# Interface mutations in a minibinder against porcine AWN

The target was the carbohydrate-binding protein AWN from Sus scrofa. Its binding site comprised a largely nonpolar β-sheet surface and the adjoining loops. None of the binders was made or assayed, and all structures and binding effects are computational predictions.

Target sequence: AWNRRSRSCGGVLRDPPGKIFNSDGPQKDCVWTIKVKPHFHVVLAIPPLNLSCGKEYVELLDGPPGSEIIGKICGGISLVFRSSSNIATIKYLRTSGQRASPFHIYYYADPEGPLQFPYFDRQTIIATEKNIP

Starting binder, 64 residues: NPPYKLPPGSPEFREAQKAFVDVFPEYMEKLEAAKEAGDEEGYEKALKEFKRKLRELWVKYYLN

The predicted pose of the binder on its target:
């Protein structure tokens, strides 16, 4: 049941904690925007993805769509990212004809204030992903 | 911001990130099950435990 809501290609998600689930579908970009309460930050917990590098990847944006891209991921290690605001965006992109690989990304609302959870800056994310188009 | 950050690419950094991510699947399933059952007390209890586990990892990797 939980996976059914997260299987749509994109959407606006306002009920942390939760997850997105990517699945095969129409050939277009999928965009999930996670919005939490104004005094909170979005934390993304990203298991190692097993995407077809060079043909599909995930972009992480620190804010709404159109914001700075802070990481591009197709595989590698587990990653944690904490947004600077109450909004983060996940985009899934693939080349024409590429079958979409399934994956999950988890999200959580972290309160503003002194350190409540471990988090890692954007520089860490960029440094760990080398095989992204 | 934490008082220090683990060096990127280090084994300690990779271990911390894996440990943090690994907490999510179990608790996301517990939270979903409680929500579907209408069990608000169970939901809040699971959420409190989830937050506690995340905080324990923060102490382990960033304050020691």
């Amino acid at each position: 049941a939980w996976n059914r809501r997260s299987r749509s290609c994109g959407g606006v998600l306002r009920d942390p904690p939760g997850k997105i689930f990517n699945s095969d579908g129409p050939q277009k970009d999928c965009v999930w925007t996670i919005k939490v309460k104004p005094h909170f930050h979005v934390v993304l917990a990203i298991p190692p993805l097993n995407l077809s590098c060079g043909k599909e990847y995930v972009e992480l944006l620190d804010g709404p769509p159109g914001s700075e891209i802070i990481g591009k991921i197709c595989g590698g290690i587990s990653l944690v990212f904490r947004s600077s605001s109450n909004i983060a965006t996940i985009k899934y992109l693939r080349t024409s004809g590429q079958r979409a690989s399934p994956f999950h990304i988890y999200y959580y609302a972290d309160p503003e204030g002194p350190l409540q959870f471990p988090y890692f800056d954007r520089q860490t994310i960029i440094a760990t992903e080398k095989n992204i188009p | 911001n934490p008082p220090y950050k683990l060096p990127p690419g280090s084994p300690e950094f990779r271990e911390a990130q894996k440990a943090f991510v690994d907490v999510f699947p179990e608790y996301m399933e517990k939270l979903e099950a409680a929500k579907e059952a209408g069990d608000e007390e169970g939901y809040e209890k699971a959420l409190k435990e989830f937050k506690r586990k995340l905080r324990e990892l923060w102490v382990k990797y960033y304050l020691n």

The binder's first helix lay across target Ala45, Val80, Tyr106 and Tyr108, while its second met target Tyr108, Phe117 and Pro118. Each design was built from and compared with the template, meaning the best design up to that point. All mutations were in the binder.

## Phe24 to Ile, Pro25 to Ile, Lys51 to Arg and Trp58 to Tyr

This design was predicted to bind more tightly than the starting binder and became the template. Binder Ile24 retained target Ala45 and Tyr108 but released Tyr106. Binder Ile25 kept proline's contact with target Tyr106 and added Pro47. In the binder's second helix, Arg51 lost lysine's packing against target Tyr108, and position 58 moved from target Phe117 to Pro118. Replacing proline may have regularized the first helix, but the pose shifted and no mutation could be credited individually.

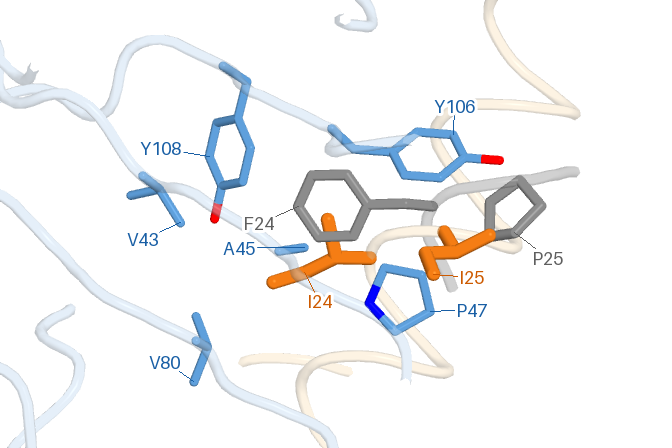
Phe24 to Ile and Pro25 to Ile, with old side chains gray, new ones orange, and target residues including Ala45, Pro47, Tyr106 and Tyr108 blue. Only one of the repeated predictions is pictured each time, with dashes for its possible hydrogen bonds; the discussion ignores those that don't recur across predictions.

## Glu29 to Trp

The prediction for Glu29 to Trp was reduced binding, so the template was retained. From the first helix, glutamate had formed a salt bridge with target Lys19 and a hydrogen bond to target Tyr106. Tryptophan only grazed both, apparently offering too little packing to replace those polar interactions.

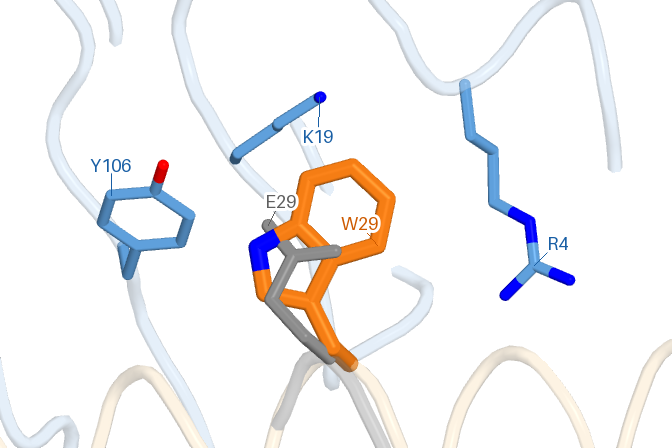
Glu29 to Trp beside target Arg4, Lys19 and Tyr106.

## Tyr4 to Val, Lys5 to Asn, Leu6 to Ile and Lys35 to Leu

With these mutations in place, the modelled binder plausibly bound as well as the template, and they were not kept. The binder's N-terminal loop lost Tyr4's light contact with target Tyr119 and Lys5's salt bridge to target Asp121, while position 6 remained unengaged. Binder Leu35 only brushed target Trp2, against which lysine had packed. These peripheral contacts seemed dispensable, although new packing elsewhere may have compensated.

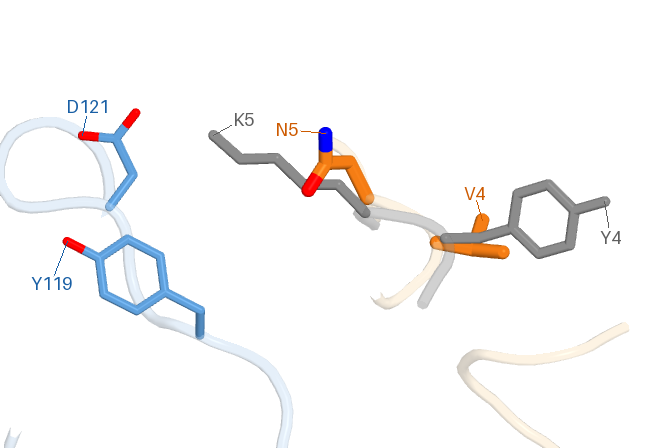
Lys5 to Asn and Tyr4 to Val near target Tyr119 and Asp121.

## Arg55 to Met

Once Arg55 became Met, the binder was expected to grip about as tightly as the template, which stayed unchanged. Arginine in the second helix had skimmed target Leu115, whereas methionine rested against target Phe117. The nonpolar side chain suited this hydrophobic loop but brought no evident advantage.

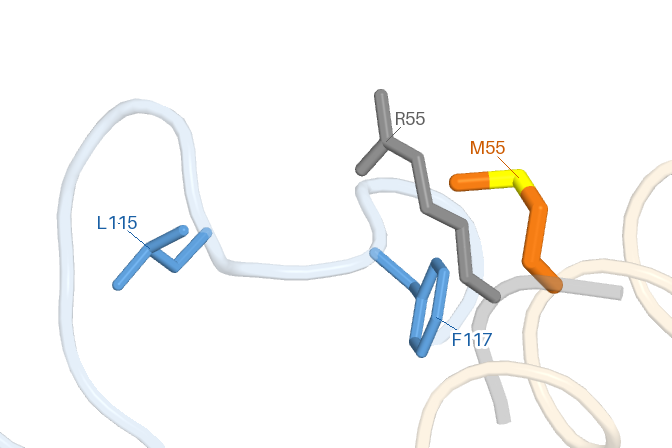
Arg55 to Met beside target Leu115 and Phe117.

## Phe13 to His

Phe13 to His gave essentially no change in predicted affinity and was not adopted. Histidine, early in the first helix, preserved the packing against target Thr124 and added a hydrogen bond to its backbone. That bond may merely have repaid the cost of removing water from the polar groups.

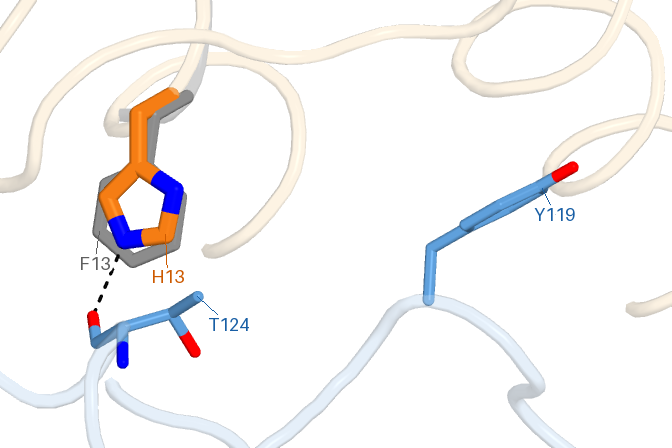
Phe13 to His near target Tyr119 and Thr124.

## Ile24 to Lys

Relative to the template, the Ile24 to Lys design was predicted to bind far more weakly and was discarded. Isoleucine had sat against target Ala45 and Tyr108 in the middle of the interface. The mutant could not be placed reliably on the target, so its contacts were unknown. Burying a charge against this nonpolar surface was the likely difficulty.

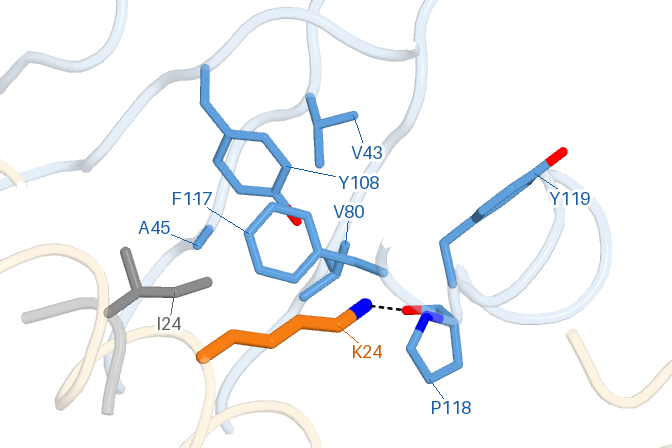
Ile24 to Lys with target residues including Val43, Ala45, Val80 and Tyr108.

## Gln17 to Trp

For Gln17 to Trp, the prediction was sharply reduced binding, and the template stood. Glutamine in the first helix had hydrogen-bonded to the backbone of target Val80. Tryptophan lost that bond and lay against target Val80, Pro118, Tyr119 and Phe120. The pose shifted, and binder Ile24 left target Ala45 and Tyr108, suggesting that the bulky ring gained its contacts at the expense of the central packing.

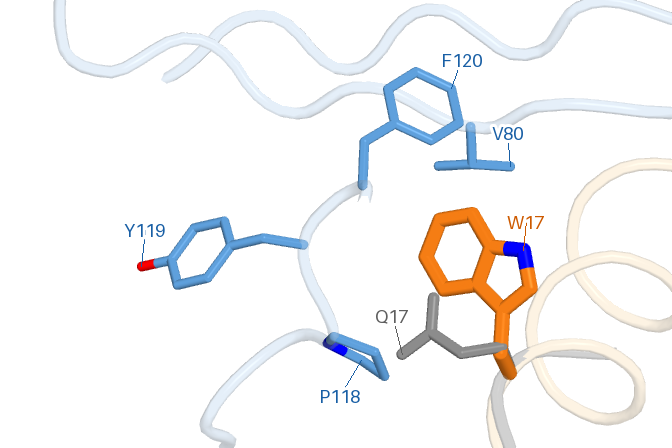
Gln17 to Trp, with the old binder laid onto the new pose, beside target Val80, Pro118, Tyr119 and Phe120.

## Pro7 to Phe, Phe13 to Gln, Gln17 to Leu and Glu32 to Trp

Carrying these mutations, the modelled binder plausibly bound much worse, and it was set aside. Binder Leu17 met target Ile77, but its side chain could not hydrogen-bond to target Val80. Binder Trp32 contacted target Ala1 and Trp2 while forfeiting the salt bridge to target Lys19. Binder Gln13 largely withdrew from target Thr124, and the previously free position 7 reached target Gly76, Asn131 and Ile132 in a shifted pose. Losing the Val80 bond again may have contributed, although this design did not isolate it.

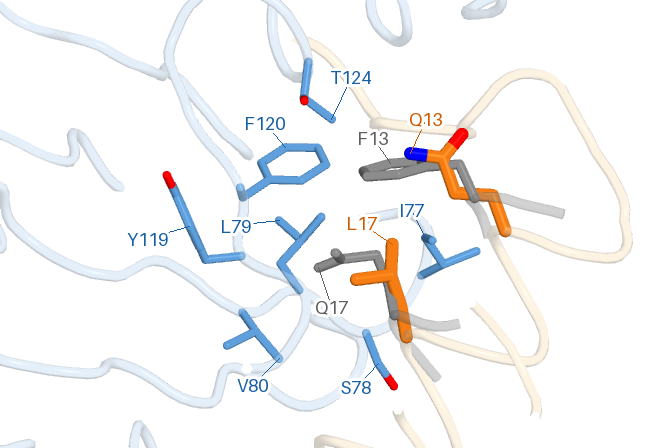
Gln17 to Leu and Phe13 to Gln with target residues including Ile77, Val80 and Thr124.

## Leu6 to Glu and Val21 to Met

After these mutations, the binder was expected to grip far more loosely than the template, and neither was kept. Binder position 6 had no stable contact before or after. In the first helix, Val21 had fitted against target Ala45, Ser78, Leu79 and Val80, and methionine exchanged the last two for Ile46 and Pro47. Binder Glu29 also lost its hydrogen bond to target Tyr106. The longer side chain may have unseated the helix, though an effect of binder Glu6 could not be excluded.

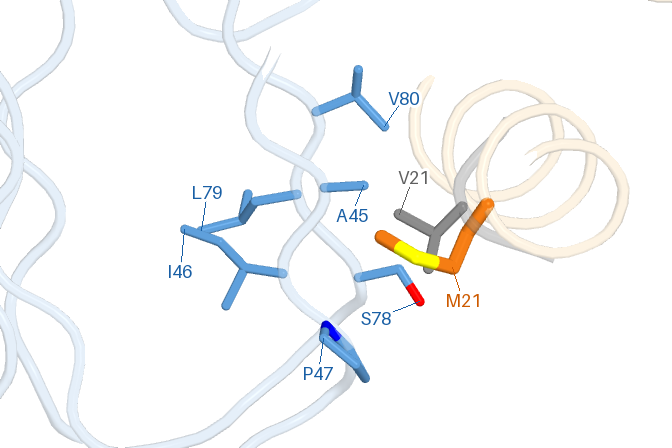
Val21 to Met among target Ala45, Ile46, Pro47, Ser78, Leu79 and Val80.

## Gln17 to Glu, Glu32 to Lys, Ala46 to Val and Tyr62 to Phe

This combination left computed affinity about unchanged and was not carried forward. Binder Glu17 kept a hydrogen bond to the backbone of target Val80 and packed around it, consistent with that bond being important. Binder Lys32 still touched target Trp2, but replaced the salt bridge to target Lys19 with a like-charge pairing. Binder position 46 remained out of contact, and Phe62 added target Phe120 to the existing Tyr119 contact. Gains and losses may have cancelled.

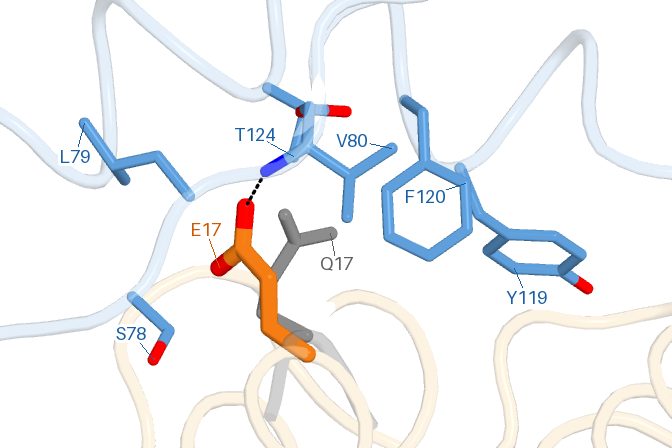
Gln17 to Glu with target residues including Ser78, Leu79, Val80 and Phe120.

## Phe13 to Gly

The Phe13 to Gly design and the template were predicted to bind about equally, so phenylalanine stayed. Removing the ring abolished its packing against target Thr124. The pose shifted, and binder Tyr4 reached target Thr124 and Ile125. As with histidine, the result suggested that position 13 was permissive, here perhaps helped by the binder's loop.

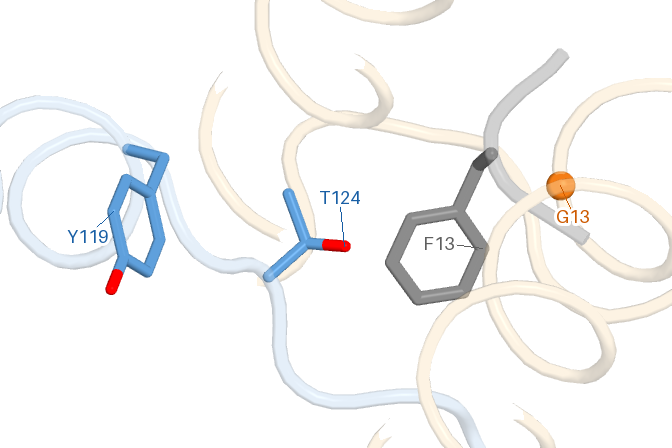
Phe13 to Gly near target Tyr119 and Thr124.

## Met28 to Ile and Tyr62 to Phe

This pair was predicted to enhance binding, and both mutations entered the template. In the first helix, Ile28 gave up methionine's contact with target Trp2, kept target Gly18, Tyr106 and Tyr107, and added target Pro17 and Tyr108. Binder Leu31 also regained target Pro17, while binder position 62 moved from target Tyr119 to Phe120. The compact, branched isoleucine may have fitted the aromatic strand better. However, Phe62 had appeared earlier only alongside other mutations, so the contributions could not be separated.

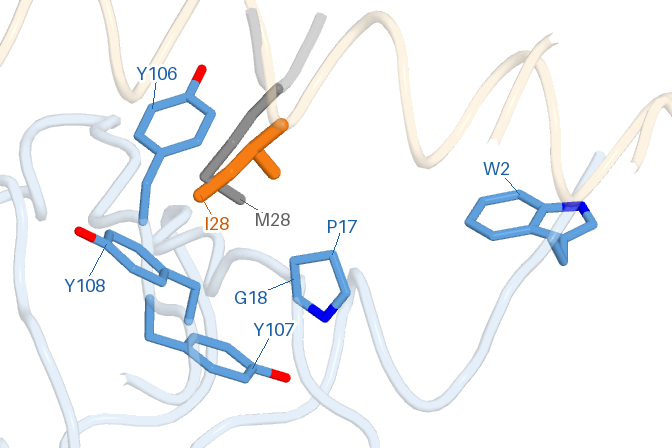
Met28 to Ile among target Trp2, Pro17, Gly18, Tyr106, Tyr107 and Tyr108.

## Asn1 to Gly, Val21 to Ala, Tyr58 to Phe and Val59 to Glu

With these mutations, the modelled binder plausibly bound much as before, and the template was retained. Binder Ala21 made only glancing contacts where valine had packed against target Ala45, Ile46, Ser78 and Leu79. Binder position 58 traded target Pro118 for Phe117 and Tyr119, while positions 1 and 59 stayed unengaged. A smaller residue at position 21 thus appeared tolerable, at least in this combination.

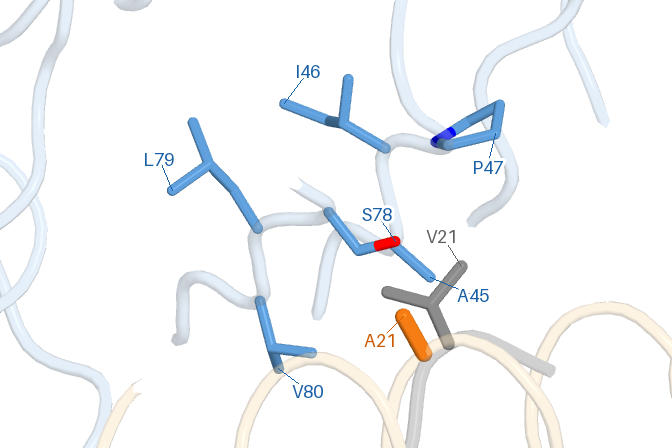
Val21 to Ala with target residues including Ala45, Ser78, Leu79 and Val80.

## Arg51 to Thr and Tyr58 to Phe

Once these second-helix mutations were made, the expected grip roughly matched the template's, and they were not adopted. Neither arginine nor threonine at position 51 held a persistent contact. Binder Phe58 again exchanged target Pro118 for Phe117 and Tyr119, suggesting that this loop accepted either aromatic ring without needing the hydroxyl group.

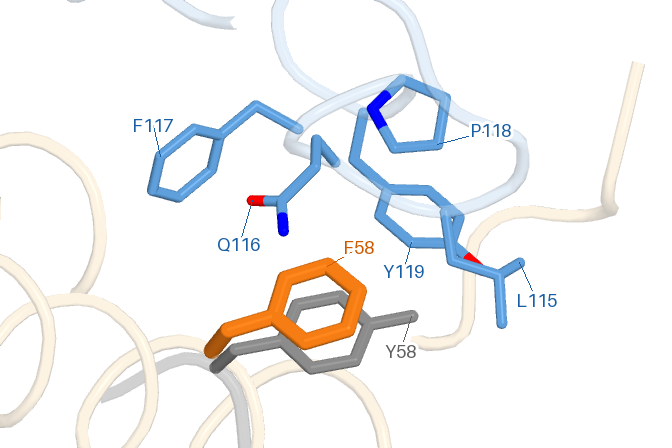
Tyr58 to Phe beside target Leu115, Gln116, Phe117, Pro118 and Tyr119.

## Pro3 to Thr, Phe13 to Val, Val21 to Ile and Tyr43 to Ile

This design showed a large loss in predicted affinity and was discarded. Binder Ile21 lost target Leu79 and reached Pro47, as methionine had. Binder Val13 kept target Phe120 but not Thr124, and Ile43 lost tyrosine's faint contact with target Pro17. In the shifted pose, binder position 3 moved from near target Tyr119 onto Cys53, and binder Ile28 left target Gly18 and Tyr107. Extra bulk at position 21 was again a possible cause, but was not isolated.

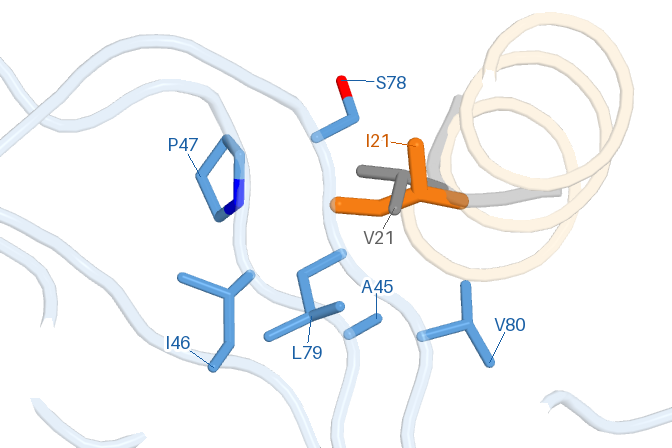
Val21 to Ile with target residues including Ala45, Pro47, Ser78 and Leu79.

## Phe50 to Leu

Compared with the template, the Phe50 to Leu design was predicted to bind more tightly, and the mutation was kept. Both side chains packed from the second helix against target Tyr108, so the local contacts did not explain the gain. Elsewhere, binder Phe20 gained target Val80 and binder Glu32 gained target Pro17, while binder Ile25 lost target Pro47 and binder Ile28 lost target Gly18. The smaller leucine may have let the helices settle more favorably.

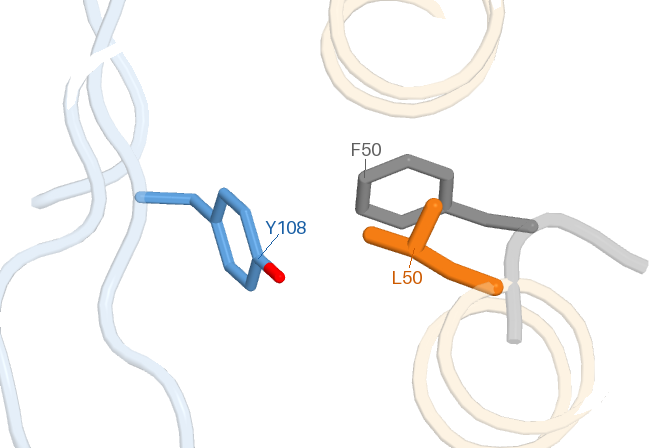
Phe50 to Leu beside target Tyr108.

## The combined mutations

The Phe50 to Leu design was the best overall, with a confidently modelled interface and far better predicted binding than the start. It carried Phe24 to Ile, Pro25 to Ile, Met28 to Ile, Phe50 to Leu, Lys51 to Arg, Trp58 to Tyr and Tyr62 to Phe.

Final binder: NPPYKLPPGSPEFREAQKAFVDVIIEYIEKLEAAKEAGDEEGYEKALKELRRKLRELYVKYFLN

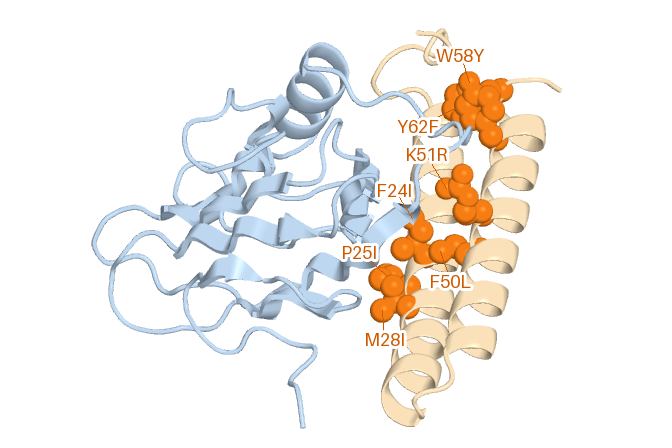
The final complex, with the target pale blue, the binder pale orange and side chains that differ from the start as orange spheres.

## What the predictions favored in an AWN binder

The predictions favored a ridge of compact aliphatic side chains along the binder's first helix. Val21 sat against target Ala45 and Ser78 through Val80, Ile24 against target Ala45 and Tyr108, Ile25 against target Tyr106, and Ile28 against target Pro17 and Tyr106 through Tyr108. On the second helix, leucine was preferred to phenylalanine at position 50, and aromatic residues at 58 and 62 met the target loop around Phe117 and Pro118.

Polar side chains were favored where they had specific partners. Binder position 17 suited glutamine, or apparently glutamate, hydrogen-bonded to the backbone of target Val80. Binder position 29 suited glutamate, which had paired with target Lys19 and Tyr106. Binder positions 13 and 55 were more permissive.

The predictions argued against lysine at binder position 24, tryptophan at 17 or 29 and, less certainly, residues larger than valine at 21. Close fit on the sheet and preservation of the polar anchors appeared to matter more than added bulk or peripheral contacts.